Side-chain choices in a minibinder against a DUF503 protein

A glycine sits in a strand of this binding site, and with no side chain it leaves the backbone open to an approaching helix. It belongs to our target, a DUF503 domain-containing protein from Chloroflexota.

The target sequence is: MSKTIIGLCELELYISHAISLKDKRMVVKSLLKRLHNQFNVGASEIDLLDSPQSSLIAIVCVSNSTRHAHSVLQKTIKWIESNYPEAMIANESIEML

Our 90-residue minibinder starts as: SMTLKERIAKAIRQIVEVGKEKGYDFHMAAIVALAEVLRLHAESRRAARGESLGEEEEKEEAEEIMDAMPMTEEQKQAYREIMAEVKRRQ

Folding the sequences together gives this model.
Amino acid sequence: MSKTIIGLCELELYISHAISLKDKRMVVKSLLKRLHNQFNVGASEIDLLDSPQSSLIAIVCVSNSTRHAHSVLQKTIKWIESNYPEAMIANESIEML
Amino acid sequence: SMTLKERIAKAIRQIVEVGKEKGYDFHMAAIVALAEVLRLHAESRRAARGESLGEEEEKEEAEEIMDAMPMTEEQKQAYREIMAEVKRRQ
């Protein structure tokens, strides 16, 4: 059985300037599209779908290297912080599976 | 009994194994795994309410989840193929 590593990152985002569900969804949709273009990851909103200011995002990286998977997820988080300063990371977890 | 975390880990390993056998790359495996993570979270919320779904309702739920994700039709088809094989091996 080959060694395959799966990194799962869950981020809870608070979008402080969103005043409606539409505002939140526009930010999240933009973020998810750009994530897929920037990184070899899967990413989606997994909860808080009806919250006008909060979102729970899951990001998945598959690799043959724990170090590589962890690095990709950490780079993804830093990229989000740099490109979406309006989306505060309220909670973050990374697990290697 | 298995925790949600343990169920997720098991499902992801099965998806990656089957995906490799079918020739899917790591990106496809990640997207399929993410769809199943979403489904397992939904299942866990239902179980907390004492609810469960039948087979056809599960298929409908999976389609709803995939429609809510930024998935291409190819990615959705990969999910269907991989999960059918995962279930067959159970």

Every structure here is predicted, and every outcome is computed from those models rather than measured. The binder's second helix lies across that glycine, Gly42, and nearby strand residues, while its first helix covers target Ile6 and reaches Glu95. Mutations are always in the binder, and we compare each variant with the best so far, the working design.

We begin with Lys5→His and Leu34→His. Lys5, in the first helix, forms a salt bridge with target Glu95. Leu34, in the second, rests on target Gly42, Ala43, Ser44, Ala58 and Val60. The variant is inferior by the score and cannot be placed reliably on the target. Losing a charge pair or burying a polar ring could each be responsible.

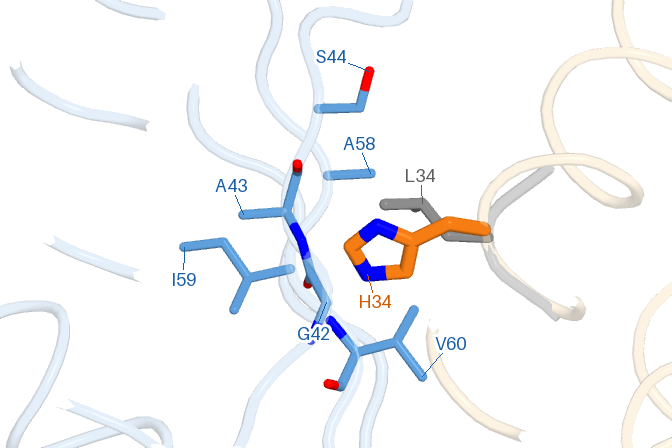
Leu34→His, overlaid on the earlier pose, with the old side chain gray, the new one orange, and target residues including Gly42 and Val60 blue. Here and below, any dashes link polar atoms that lie close in one sampled model; a bond that most other predictions lack is treated as absent in the text.

Leu38→Ala shortens a second-helix residue that leans on target Ile46. By the score it is far superior, and it becomes the working design. Alanine still reaches Ile46, while binder Ile12 picks up target Leu8 and Leu97, and binder His41 meets target Leu56. A few other contacts lapse, so removing bulk probably lets the helices settle differently.

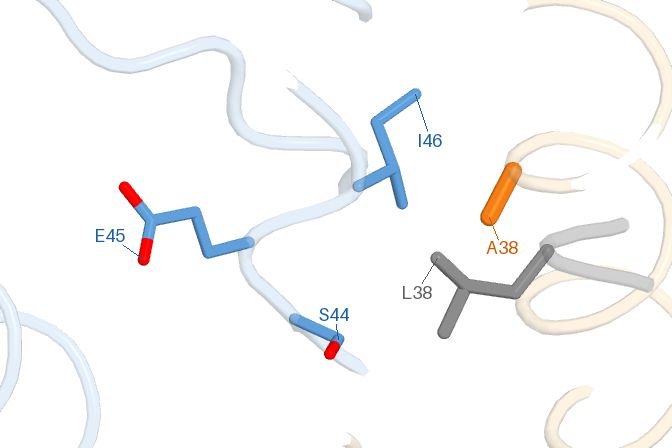
Leu38→Ala beside target Ser44, Glu45 and Ile46.

Ala38→Ile puts a branched side chain at that same contact with target Ile46. The result is inferior by the score. Isoleucine keeps the contact, but binder His41 loses target Leu56. Since alanine outranks both leucine and isoleucine, space here seems limited.

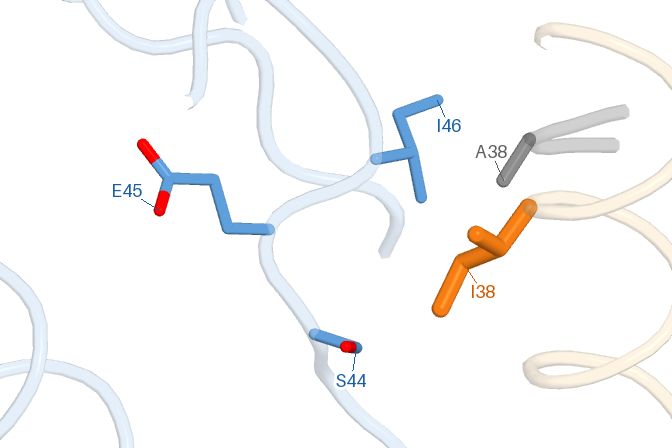
Ala38→Ile beside target Ser44, Glu45 and Ile46.

Next come Ile12→Leu and Pro70→Val together. Ile12, in the first helix, touches target Ile6, Leu8 and Leu97, and Pro70, in a loop, grazes target Ser44. The pair is superior by the score, and we keep both. Leu12 holds Ile6 and Leu97, Val70 has no consistent partner, and binder Val16 gains target Thr4 and Val62. Either helix repacking or a freer loop might explain the gain.

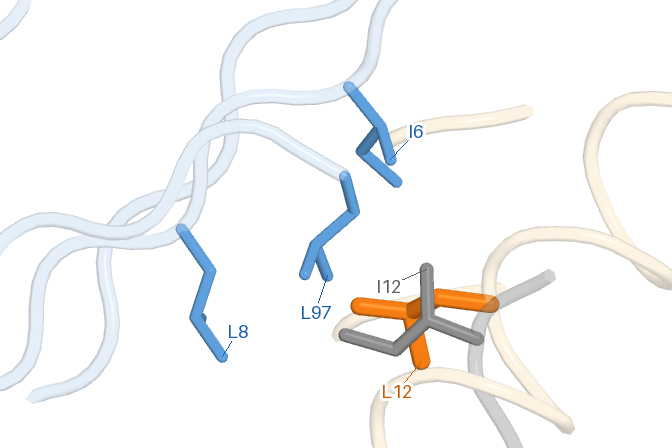
Ile12→Leu among target Ile6, Leu8 and Leu97.

Now take Phe26→Tyr with Leu34→Phe, both in the second helix. Phe26 lies against target Thr4, Val62, Ser63 and Asn64, and Leu34 covers the Gly42 patch. This combination proves far inferior by the score, with no dependable binding arrangement. The added hydroxyl, the bulkier residue at 34, or both may disturb the fit.

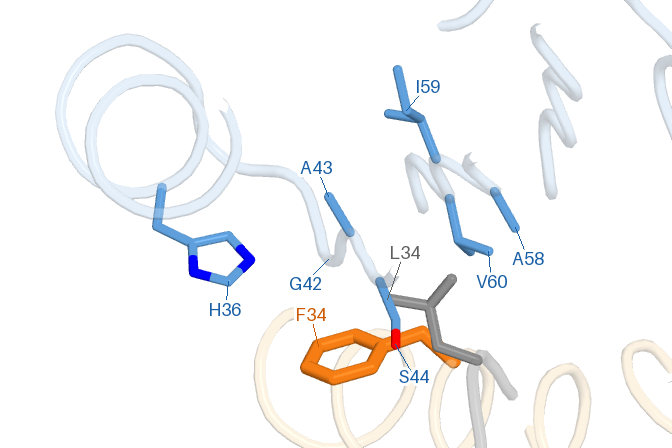
Leu34→Phe near target His36, Gly42, Ser44 and Val60.

Ala30→Leu enlarges a second-helix residue touching target Val60. By the score, this is inferior. Leucine spreads over target Val41, Gly42, Val60 and Val62, but binder Val16, Phe26 and Met69 each lose a contact. It may prop its neighbors away from the surface.

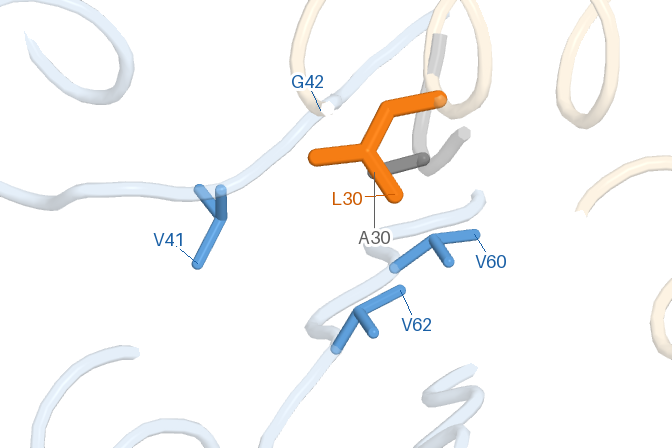
Ala30→Leu against target Val41, Gly42, Val60 and Val62.

Farther along that helix, His41→Lys replaces a ring that hydrogen-bonds to target Glu10 and rests on Ile46. The variant comes out inferior by the score. Lysine makes a salt bridge with Glu10 and touches target Ile46 and Leu56, yet binder Val16 and Phe26 both release target Thr4. The charge pair may come at the expense of distant packing.

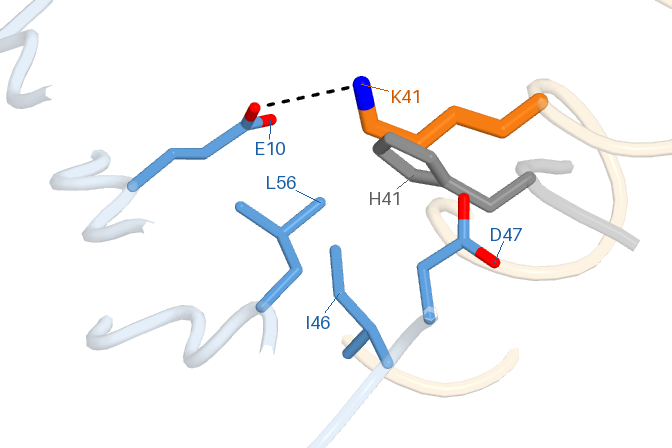
His41→Lys with target Glu10, Ile46, Asp47 and Leu56.

Leu34→Trp changes only the leucine over target Gly42, Ala43, Ala58 and Val60. It is far inferior by the score, and the binder's placement becomes uncertain. An indole is probably too large for a spot so close to the target's backbone.

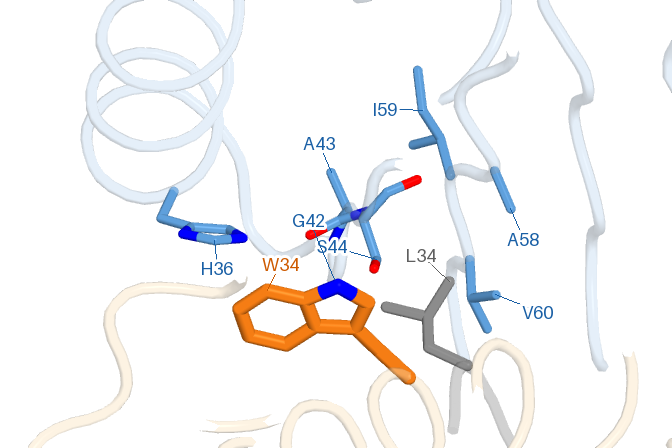
Leu34→Trp near target Gly42, Ala43, Ala58 and Val60.

Lys5→Arg alters the salt-bridge partner of target Glu95. The two designs are about level by the score, so lysine stays. Arginine preserves the bridge and adds a hydrogen bond to target Ser93, suggesting that either positive side chain serves.

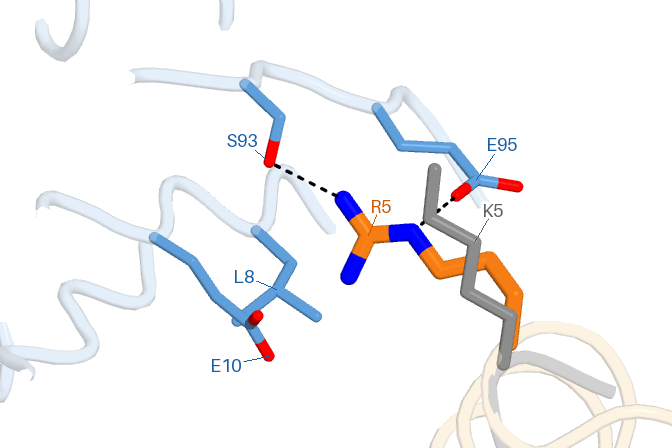
Lys5→Arg near target Ser93 and Glu95.

In the third helix, Met69→Tyr replaces a flexible residue lying on target Ser44. Tyrosine is inferior by the score. It adds a hydrogen bond to Ser44, while binder Lys5 loses its packing against target Glu95. With other contacts gained as well, the interface offers no clear explanation.

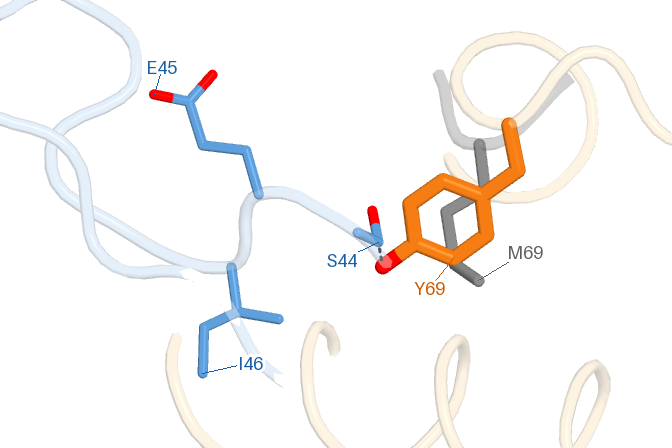
Met69→Tyr beside target Ser44, Glu45 and Ile46.

We then try Leu34→Phe alone, again replacing the leucine on the target's Gly42 patch. By the score it is far inferior, and no trustworthy pose emerges. Phenylalanine is therefore harmful even without Tyr26, probably through crowding.

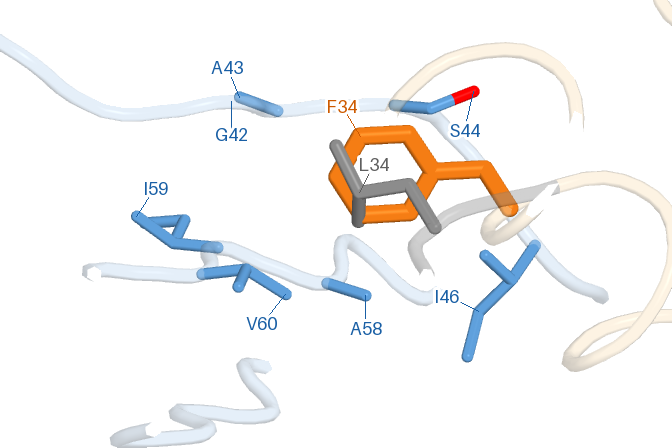
Leu34→Phe near target Gly42, Ser44, Ile46 and Val60.

Leu12→Lys changes the first-helix residue resting on target Ile6 and Leu97. This variant is far inferior by the score, and the model cannot settle on a docking position. A likely cause is the cost of burying a charge among hydrocarbon side chains.

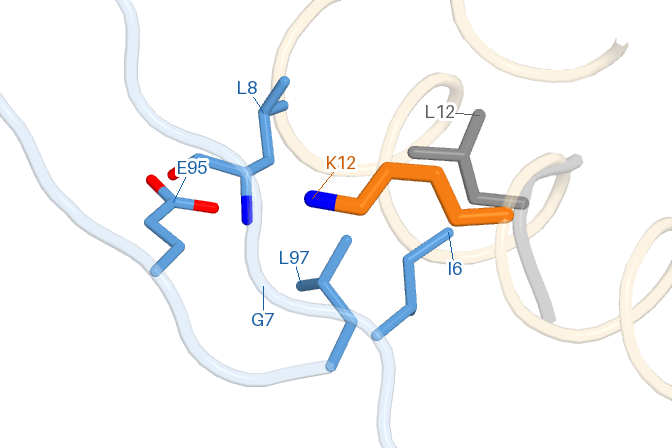
Leu12→Lys, overlaid on the earlier pose, near target Ile6, Leu8 and Leu97.

Met71→Leu concerns a loop residue with no lasting target contact. The outcome is far superior by the score, giving us a new working design. Leucine itself only brushes target His36. Elsewhere, binder His27 gains hydrogen bonds to the backbone of target His36 and Phe39, and binder Lys20 gains one to target Thr4, although some first-helix packing is lost. The benefit looks indirect, perhaps arising from how the loop seats the helices.

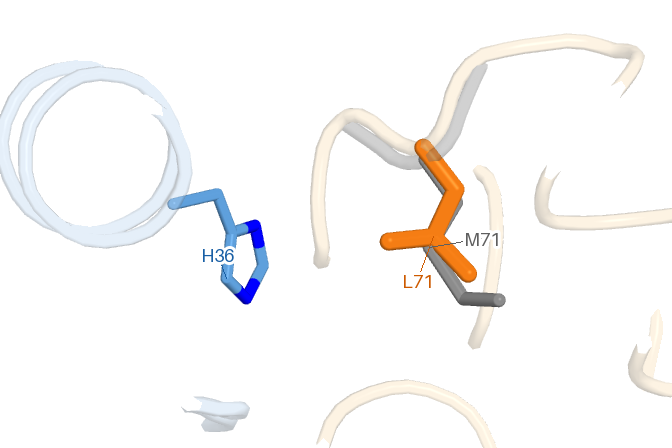
Met71→Leu near target His36, with the old binder overlaid on the new pose.

His41→Arg returns to the histidine, which now simply rests on target Ile46. Arginine turns out far inferior by the score. It forms salt bridges with target Glu10 and Asp47 and touches Leu56, but leaves Ile46, while binder Phe26 and His27 lose contacts. As with lysine, a long cation here seems to unsettle the other end of the helix.

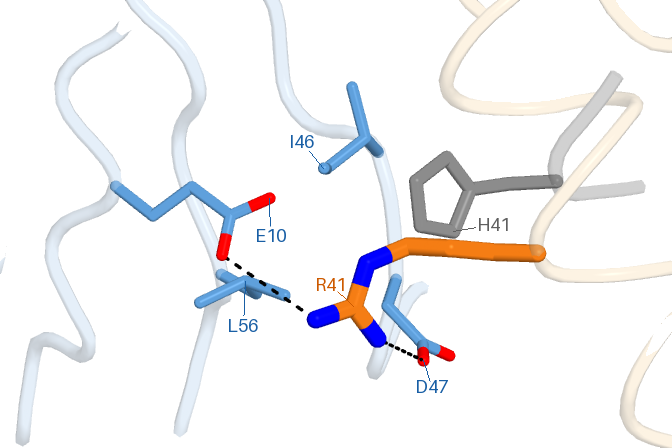
His41→Arg with target Glu10, Ile46, Asp47 and Leu56.

Leu34→Ala trims the side chain spanning target Gly42, Ala43, Ser44, Ala58 and Val60. It is superior by the score and joins the working design. Alanine retains Gly42 and Ala43 and makes a backbone hydrogen bond to Ser44. Binder Ile31 now reaches Gly42, and binder Ala33 reaches Val60. The helix probably sits closer, which also fits the poor showing of rings here.

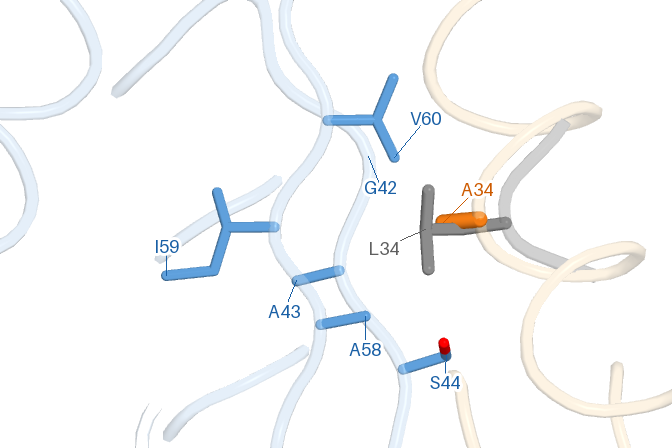
Leu34→Ala over target Gly42, Ala43, Ser44 and Val60.

Asp67→Glu lengthens a third-helix residue in marginal contact with target Lys29. The score is essentially unchanged, and aspartate stays. Glutamate also just skims Lys29, so this peripheral contact probably contributes little.

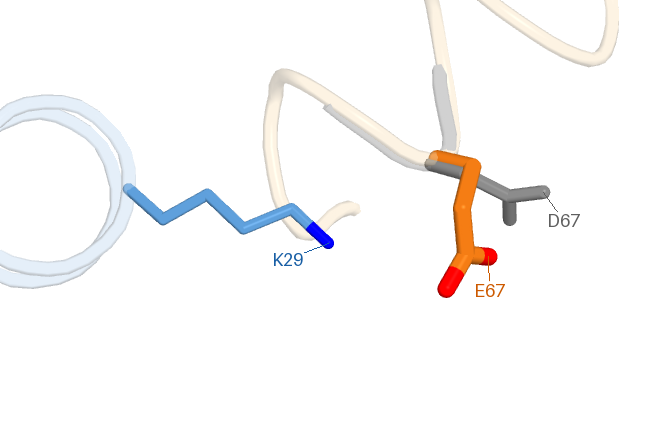
Asp67→Glu near target Lys29.

The best design overall carries Ile12→Leu, Leu34→Ala, Leu38→Ala, Pro70→Val and Met71→Leu. It is far superior to the start by the score, and its interface is predicted with confidence.

Its sequence is: SMTLKERIAKALRQIVEVGKEKGYDFHMAAIVAAAEVARLHAESRRAARGESLGEEEEKEEAEEIMDAMVLTEEQKQAYREIMAEVKRRQ

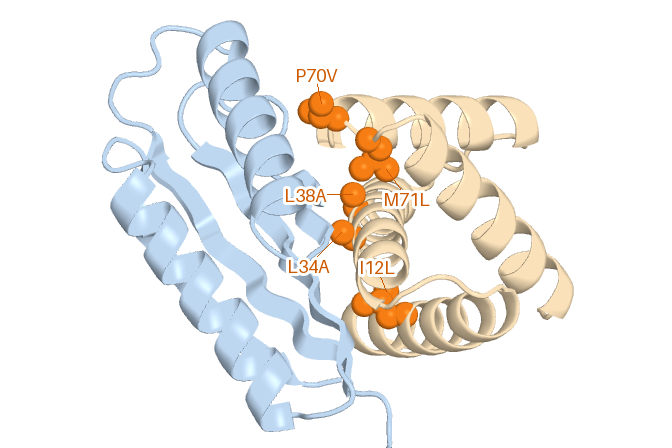
The whole final complex, with the target pale blue, the binder pale orange, and side chains that differ from the start as orange spheres.

So what does this target want? The predictions favor a second helix with a low-profile face: alanine at binder positions 30, 34 and 38, over target Val60, Gly42 and Ile46. Larger residues flank that face. At one end, binder Phe26 covers target Val62 and its neighbors, and binder His27 hydrogen-bonds to the target's backbone. At the other, binder His41 rests on target Ile46, and binder Arg45 pairs with target Asp47.

On the first helix, the models favor hydrophobic residues at 12 and 16 against target Ile6, and accept lysine or arginine at 5 opposite target Glu95. They prefer methionine to tyrosine at binder position 69, and leucine to methionine at 71. They argue against aromatic rings at 34, extra bulk at 30 or 38, lysine at 12, and long cations at 41, even when these add salt bridges.